A tryptophan on a short helix, flanked by leucines and a proline-rich loop, is the landmark of this site. It belongs to a DNA primase/polymerase bifunctional N-terminal domain-containing protein from Actinophytocola, and the sequence here may be just one domain of it. All structures and binding effects below are computed, and none has been checked by experiment.

The target: MNTAALSSIQHRPAPLWLRDLAHGRAAYEELLGWPVSVRVSERVLCVAVGNALSAVSMPAPLGALVRKELGVALQCGPVFSDPDGARWSFLTRPPEELRPGVAGELARFDVAVAGRGAHLVVPTSPSGGSVVRTWRWLEPPAPGRSLPPAYPVIAVVRRLAERPDMAA

The starting design, a 76-residue minibinder: SFDVFKVLSEETGMPLPAYGGFILEIFLVLLAKKHGIPKKAVEDLLDSFSDEKFIEFLKKHGLSVEDFKKVIKENV

The predicted pose of the binder on its target:
Amino acid sequence: MNTAALSSIQHRPAPLWLRDLAHGRAAYEELLGWPVSVRVSERVLCVAVGNALSAVSMPAPLGALVRKELGVALQCGPVFSDPDGARWSFLTRPPEELRPGVAGELARFDVAVAGRGAHLVVPTSPSGGSVVRTWRWLEPPAPGRSLPPAYPVIAVVRRLAERPDMAA
Amino acid sequence: SFDVFKVLSEETGMPLPAYGGFILEIFLVLLAKKHGIPKKAVEDLLDSFSDEKFIEFLKKHGLSVEDFKKVIKENV
């Protein structure tokens, strides 16, 4: 048994998926203070929805209008897209309990508020790029910034969804 | 004696101590999925982890360290 053979056994490169997840988790914790977990089968990072963090998700066409309106008012928090570009998620503080009529209205427009105890997939890097067909930030989170309240997002959604061209 | 983090470092190439707990969690989850071990059992092990408790966990589920190494090799 020679020392060179033992050295080569100990010298193996880490797979990219493992490195990316490890670096991403560390970055979320160090830059944002977000304790993220891993969904191993899908090789993605998740954050728990709870007292400090929730999301309002919606179809991308509606999301684009909502993002624009919130941006004008300087009320837009972080926003990310799913890999297909079909749904956008607006990160917020958790909303107060929604009245049944409001909840039904949101559901009719395919708008969902992430419930307490859910796990929200997030892009692997908090500084995310514009790589298509990945979970990706459209409005990245900023270190040291609190998430905005949910109410403005919900209010804009309701206003836009009541327009005749959206309702048709 | 036995050191699970040395095994993880050797089999994955990831440095210790920066990522040890994260890597352990990943491969415990993969082991549990392969062998039908409940998620709660993995969570309990991670909450009060030691090398001795890891060996007891494997033995309780009819597994060996070689089964754990096999899961690592299959996924790296």
């Amino acid at each position: 048994m020679n020392t060179a053979a033992l050295s080569s056994i100990q010298h193996r490169p880490a797979p990219l998926w493992l490195r990316d997840l490890a670096h991403g988790r560390a970055a979320y914790e160090e830059l944002l203070g977000w304790p993220v977990s891993v969904r191993v089968s899908e090789r993605v990072l998740c954050v728990a929805v709870g007292n400090a963090l929730s999301a309002v998700s919606m179809p991308a066409p509606l999301g684009a209008l909502v993002r624009k309106e919130l941006g004008v008012a300087l009320q837009c928090g972080p926003v990310f897209s799913d890999p297909d570009g079909a749904r956008w998620s607006f990160l917020t503080r958790p909303p107060e309990e929604l009245r049944p009529g409001v909840a039904g209205e949101l559901a009719r427009f395919d708008v969902a508020v992430a419930g307490r105890g859910a796990h929200l997939v997030v892009p692997t890097s908090p500084s995310g790029g514009s790589v298509v067909r990945t979970w990706r930030w459209l409005e990245p989170p900023a270190p040291g910034r609190s998430l905005p309240p949910a109410y403005p997002v919900i209010a804009v959604v309701r206003r836009l969804a009541e327009r005749p061209d959206m309702a048709a | 004696s036995f050191d699970v983090f040395k095994v993880l470092s050797e089999e994955t190439g990831m440095p210790l101590p920066a990522y040890g707990g994260f890597i352990l969690e990943i491969f415990l989850v993969l082991l549990a999925k392969k062998h039908g071990i409940p998620k709660k059992a993995v969570e309990d092990l991670l909450d009060s982890f030691s090398d001795e408790k890891f060996i007891e966990f494997l033995k309780k589920h009819g597994l060996s360290v070689e089964d754990f190494k096999k899961v690592i090799k299959e996924n790296v």

The tryptophan is the target's Trp17. Its helix also presents Leu18, Leu21, Ala22, His23 and Arg25, with Val38 and Val40 nearby. The binder lays its second helix across this surface, while its first helix, the following loop and its C-terminus meet the stretch from the target's Arg12 to Arg19. Every swap is in the binder, and each design is made from and compared with the baseline, the best design so far.

We begin with Met14→Glu/Tyr19→Thr. The binder's Met14, in the loop after helix 1, rests against the target's Ala14, Leu18 and Arg19, and its Tyr19, in helix 2, covers the target's Ala22 and His23. The pair is predicted to worsen binding greatly, and no reliable bound arrangement emerges. A carboxylate beside a leucine and a short threonine in place of a ring could each cost nonpolar contact, so the blame cannot be divided. The starting design remains the baseline.

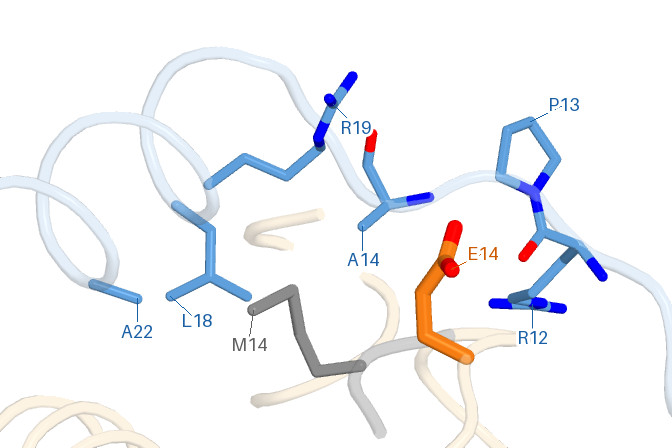
Met14→Glu overlaid on the earlier pose, with the old side chain gray, the new one orange and target residues, including Ala14, Leu18 and Arg19, blue. Here and below, any dashes link polar atoms that lie close in one sampled model; the text follows the consensus of the predictions, so the two can differ.

Next is Lys33→Leu, at a helix 2 position that only grazes the target's Ser41. My read is a probable loss in affinity. The model no longer places the binder with confidence, which so faint a contact does little to explain. Perhaps this edge of the interface prefers a side chain comfortable in water. The swap is dropped.

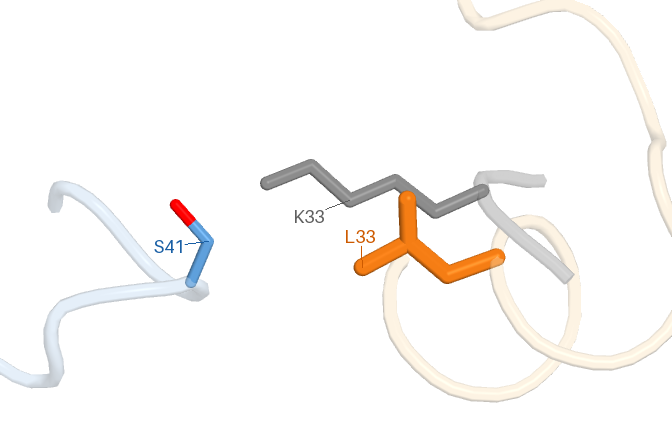
Lys33→Leu beside the target's Ser41.

Met14→Tyr/Phe27→Val changes two binder residues that touch the target's Leu18, the methionine from the loop (where it also meets Ala14 and Arg19) and the phenylalanine from helix 2. Against the baseline, predicted affinity falls sharply, and there is no dependable pose to inspect. A stiff ring may fit poorly where methionine could bend, and valine may fall short of the leucine. Neither swap is kept.

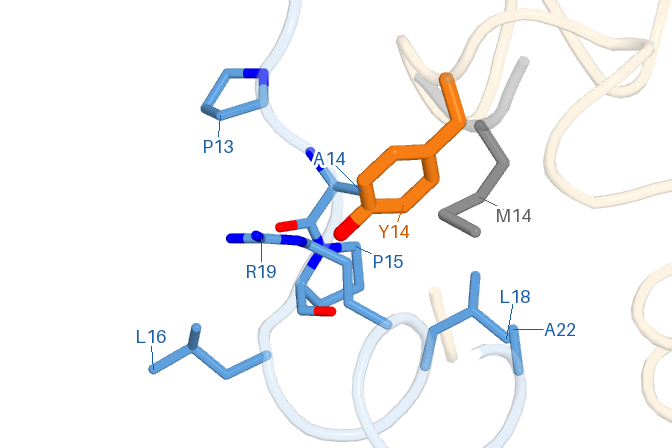
Met14→Tyr overlaid on the earlier pose, near the target's Ala14, Leu18 and Arg19.

In Thr12→Ile/Phe27→Ile, both original residues again lean on the target's Leu18, with Thr12 doing so from helix 1. The result is modelled as a far looser binder, with no settled placement, and is discarded. Both new side chains are hydrophobic, so greasiness alone seems insufficient here. Losing Phe27 is common to this design and the previous one, which suggests its ring matters, although it is never changed alone.

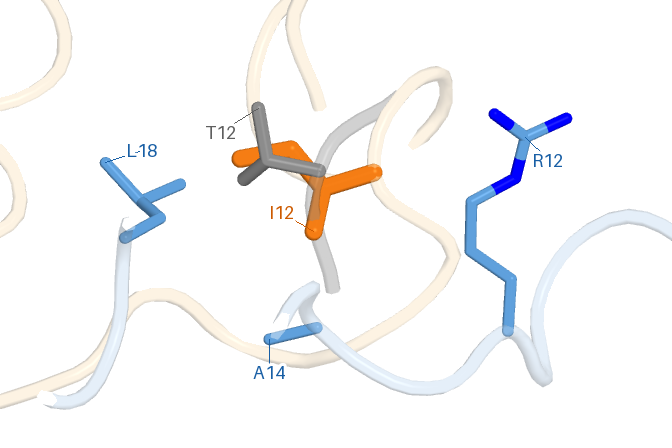
Thr12→Ile overlaid on the earlier pose, with the target's Arg12, Ala14 and Leu18.

Consider Gly13→Trp, in the binder's first loop, where glycine just brushes the target's Arg12 and Ala14. This single swap is expected to weaken binding severely, and it leaves the pose uncertain. Glycine can adopt backbone angles that other residues resist, so tryptophan may distort the turn that positions the binder's Met14, or simply crowd the target's loop. Glycine stays.

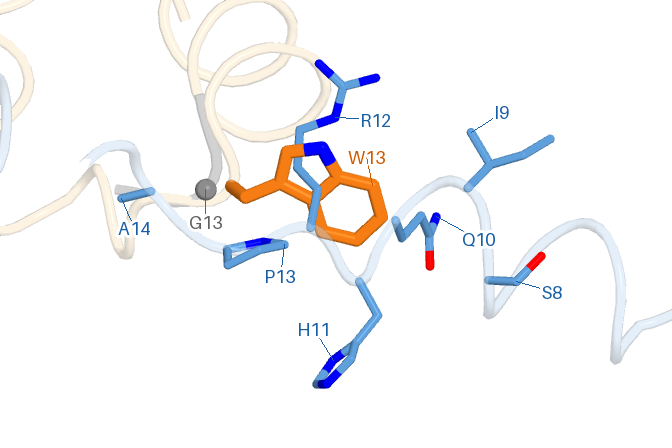
Gly13→Trp overlaid on the earlier pose, alongside the target's Ser8 through Ala14.

Ile23→Val/Lys33→Glu alters helix 2 in two places. The isoleucine has no consistent contact with the target, and the lysine skims the target's Ser41. I read this as a probable gain in affinity. The contacts offer no explanation, since Val23 also stays clear of the target and Glu33 skims the same serine. Glutamate keeps this edge polar, as leucine did not, but the valine could equally be helping the fold. Both swaps enter the baseline.

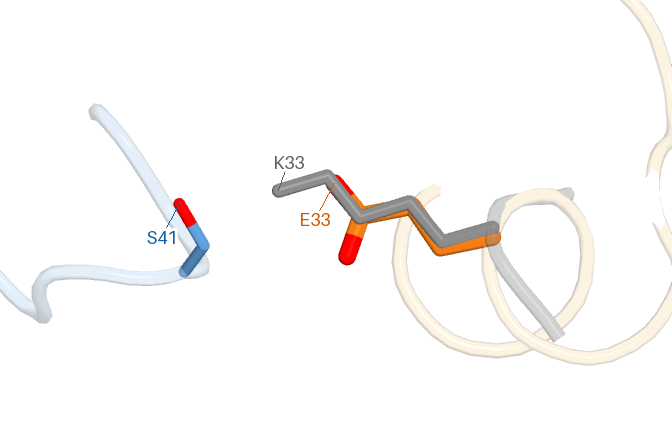
Lys33→Glu next to the target's Ser41.

Now take Ile26→His/Val76→Phe. The binder's Ile26, in helix 2, nestles among the target's Trp17, Val38 and Val40, while its terminal Val76 lies on the target's Pro15. Computed affinity drops far below the baseline, and no convincing complex forms in the model. A polar imidazole seems ill suited to that hydrophobic cluster, though the bulkier terminus may contribute too. The pair is set aside.

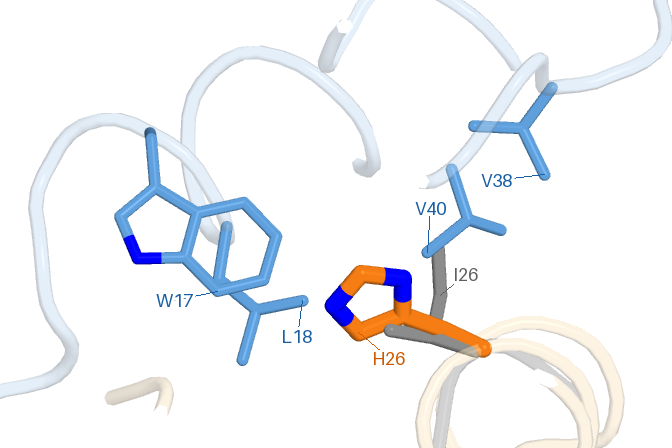
Ile26→His overlaid on the earlier pose, among the target's Trp17, Leu18, Val38 and Val40.

With Val29→Asp/Val65→Ile, the first valine sits in helix 2 against the target's Val40, and the second, in helix 5, has no regular partner on the target. This design is predicted to bind more loosely. Asp29 still touches Val40, Ile65 remains out of contact, and the binder's Asn75 gains a hydrogen bond to the target's Arg43. A short, charged side chain probably pays a price for shedding water beside a valine, though the second swap is not excluded. The baseline holds.

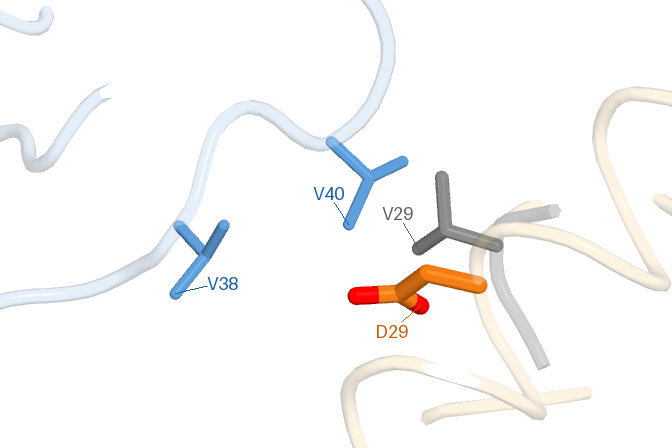
Val29→Asp with the target's Val38 and Val40.

Consider Phe22→Gln/Val29→Met, both in helix 2. The binder's Phe22 spans the target's Leu21, Ala22, Arg25 and Val38, and Val29 meets the target's Val40. The prediction is much worse binding, without a trustworthy pose. Trading a broadly packed ring for a polar amide is the likelier cause, so this says little about methionine at 29. Neither is carried forward.

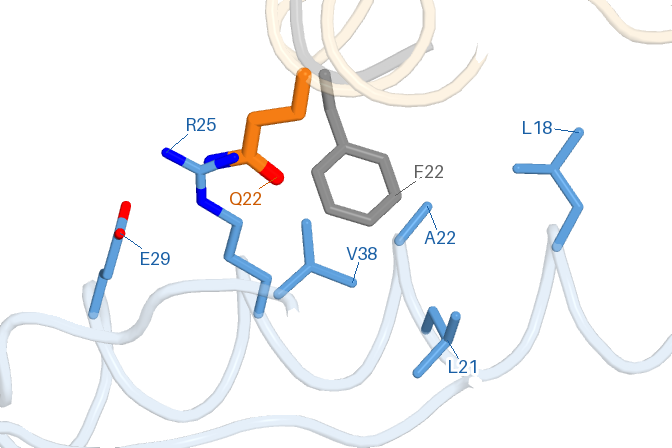
Phe22→Gln overlaid on the earlier pose, facing the target's Leu21, Ala22, Arg25 and Val38.

Glu11→Leu/Val76→Pro works on opposite ends of the chain. In helix 1, Glu11 makes a salt bridge and a backbone hydrogen bond with the target's Arg12, while Val76 rests on the target's Pro15. My read is that affinity probably falls. Leu11 loses steady contact, and the binder's Tyr19 loses a hydrogen bond to the target's His23. Pro76 makes a backbone hydrogen bond with the target's Trp17, and Asn75 bonds to the target's Arg43, but these apparently fail to compensate. The lost charge pair is a plausible culprit, and the design is dropped.

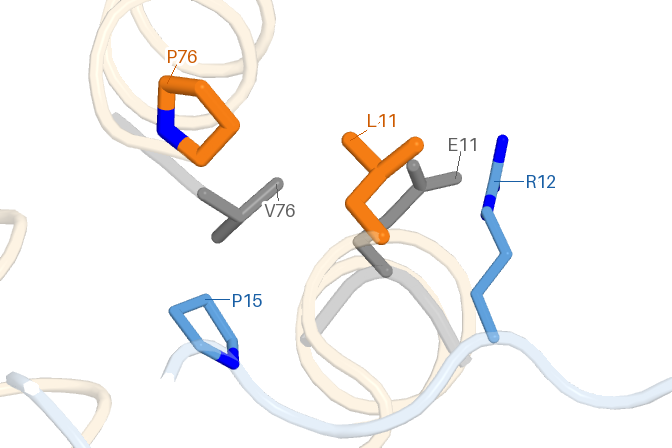
Glu11→Leu and Val76→Pro with the target's Arg12 and Pro15.

Ile26→Val/Val29→Lys changes neighboring turns of helix 2, where the isoleucine contacts the target's Trp17, Val38 and Val40 and the valine contacts Val40. Relative to the baseline, predicted affinity rises. Val26 keeps those partners and adds the target's Leu18. Lys29 lies along Val40 and hydrogen-bonds to the backbone of Val38, while the binder's Glu25 and Glu33 now pack against Val38 and Val40, respectively. The smaller valine may let the helix settle closer, and lysine offers a nonpolar stem with a hydrogen-bonding tip. The two share the credit, and both join the baseline.

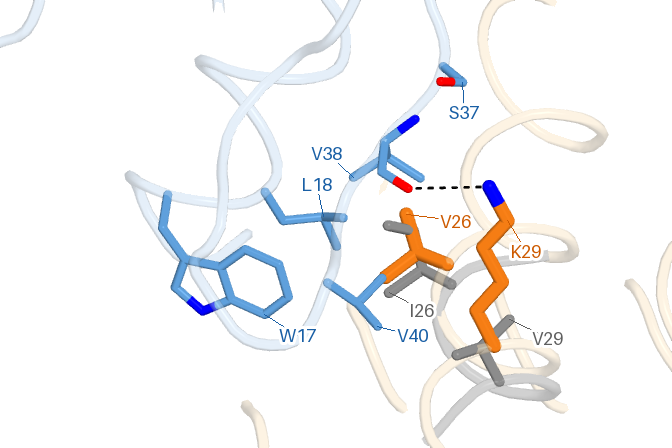
Ile26→Val and Val29→Lys with the target's Trp17, Leu18, Ser37, Val38 and Val40.

Ile55→Leu lies in helix 4, where the isoleucine makes no lasting contact with the target. The resulting binder is modelled as about as tight as the baseline. Leucine also stays off the interface, and although the binder's Glu33 loses its packing on the target's Val40, that appears to matter little. The swap is not adopted.

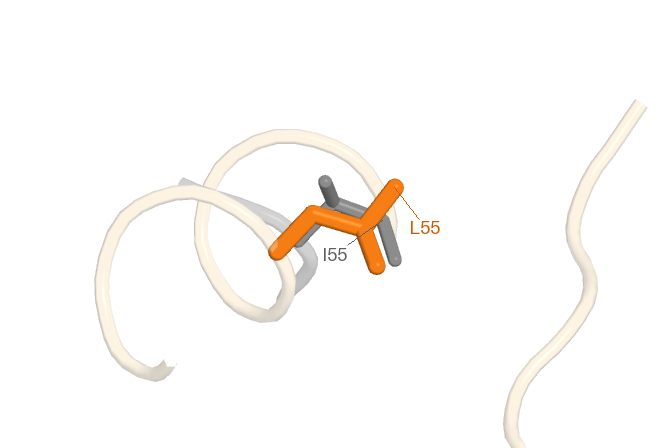
Ile55→Leu, with no target residue near enough to draw.

Consider Glu43→Asp, in helix 3, another position without a steady target partner. It is expected to leave binding essentially alone. Aspartate makes no regular contact either, and shortening the side chain while keeping its charge presumably changes little. The baseline keeps glutamate.

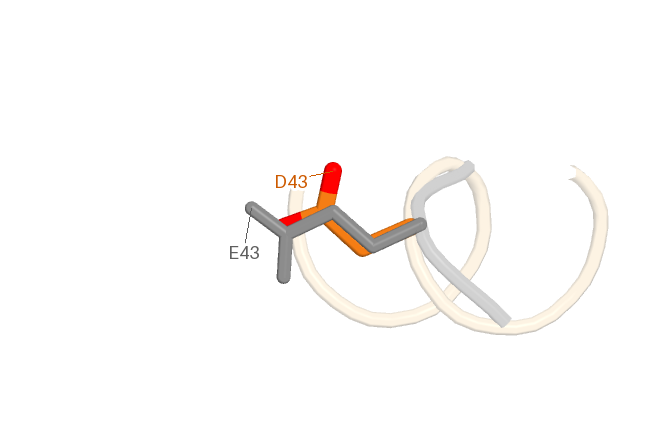
Glu43→Asp, with no target residue in drawing range.

In Val26→Tyr/Asn75→Val, the binder's Val26 is surrounded by the target's Trp17, Leu18, Val38 and Val40, and Asn75, in helix 5, makes a backbone hydrogen bond with Trp17. I read a probable large loss in affinity, and the model finds no secure pose. Tyrosine is likely too big for a space that suits valine, which would also fit the histidine result. Valine at 75 could additionally disturb the end of its helix. Both are discarded.

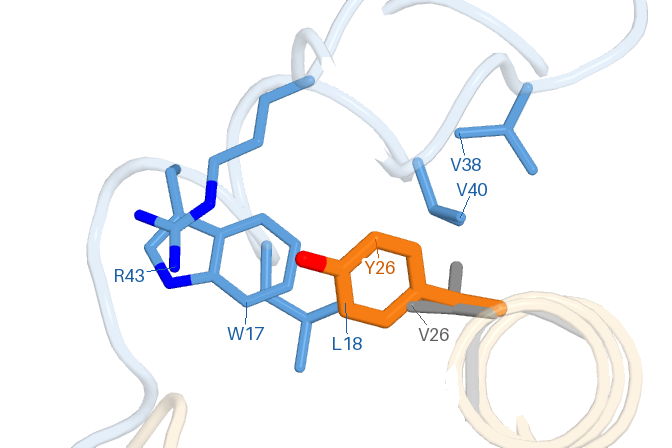
Val26→Tyr overlaid on the earlier pose, with the target's Trp17, Leu18, Val38, Val40 and Arg43.

Glu10→Lys/Lys29→Gly replaces a helix 1 glutamate that grazes the target's Arg12 and the lysine that reaches across the target's Val40 to the backbone of Val38. Predicted affinity lands far below the baseline. Gly29 loses the hydrogen bond and hardly reaches Val40, while Lys10 brushes the target's Gln10 and Arg12. Lost packing, a floppier helix and like-charge repulsion could all contribute. The binder's Asn75 again bonds to the target's Arg43, a reminder that an extra hydrogen bond need not mean a better design. The pair is not kept.

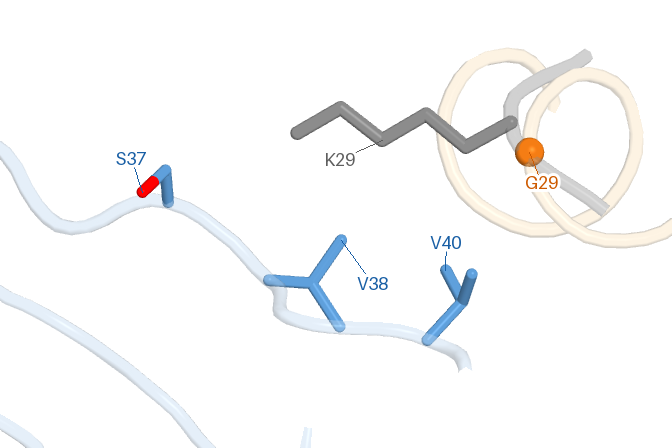
Lys29→Gly opposite the target's Ser37, Val38 and Val40.

Lys69→Leu sits in helix 5, where the lysine has no persistent contact with the target. This design is computed to bind more tightly than the baseline. Leu69 has no such contact either, so the interface does not explain the gain. It may steady the helix leading to Asn75 and Val76, but that is conjecture. The swap is kept.

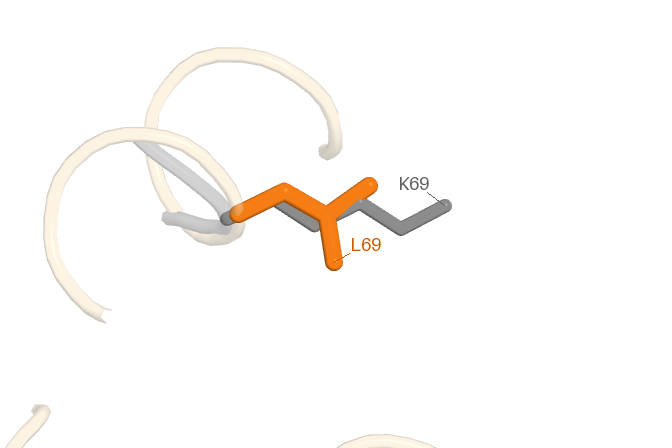
Lys69→Leu, with no target residue close enough to show.

That design is the best overall, carrying Ile23→Val/Ile26→Val/Val29→Lys/Lys33→Glu/Lys69→Leu. It is predicted to bind far better than the start, and its confidently modelled interface includes a salt bridge between the binder's Glu25 and the target's Arg25.

Its sequence: SFDVFKVLSEETGMPLPAYGGFVLEVFLKLLAEKHGIPKKAVEDLLDSFSDEKFIEFLKKHGLSVEDFLKVIKENV

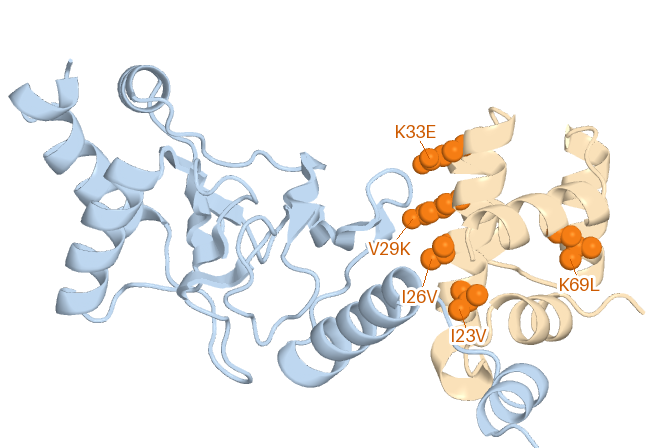
The final complex, with the target pale blue, the binder pale orange and side chains that differ from the start as orange spheres.

For this target, the predictions favor a closely fitted hydrophobic center. The binder's Thr12, flexible Met14 and aromatic Phe27 gather around the target's Leu18, the ring of Tyr19 covers Ala22 and His23, and that of Phe22 spans Leu21, Ala22, Arg25 and Val38. Binder position 26 favors a small aliphatic side chain between the target's Trp17 and Val40, with Leu30 also on Val40 and a lysine at 29 reaching the backbone of Val38. Around the rim, the favored designs keep glycine at 13, acidic residues near the target's Arg12 and Arg25, a polar residue at 33, and Asn75 and Val76 against the target's Trp17 and Pro15.

The models argue against rings at 13, 14 or 26, shrinking the aromatic residues, aspartate or glycine at 29, and leucine at 11 or 33. Most of these lessons come from paired swaps, so they are firmest as an overall pattern: preserve the nonpolar fit, and place charges at the edges where they can find a partner or stay in water.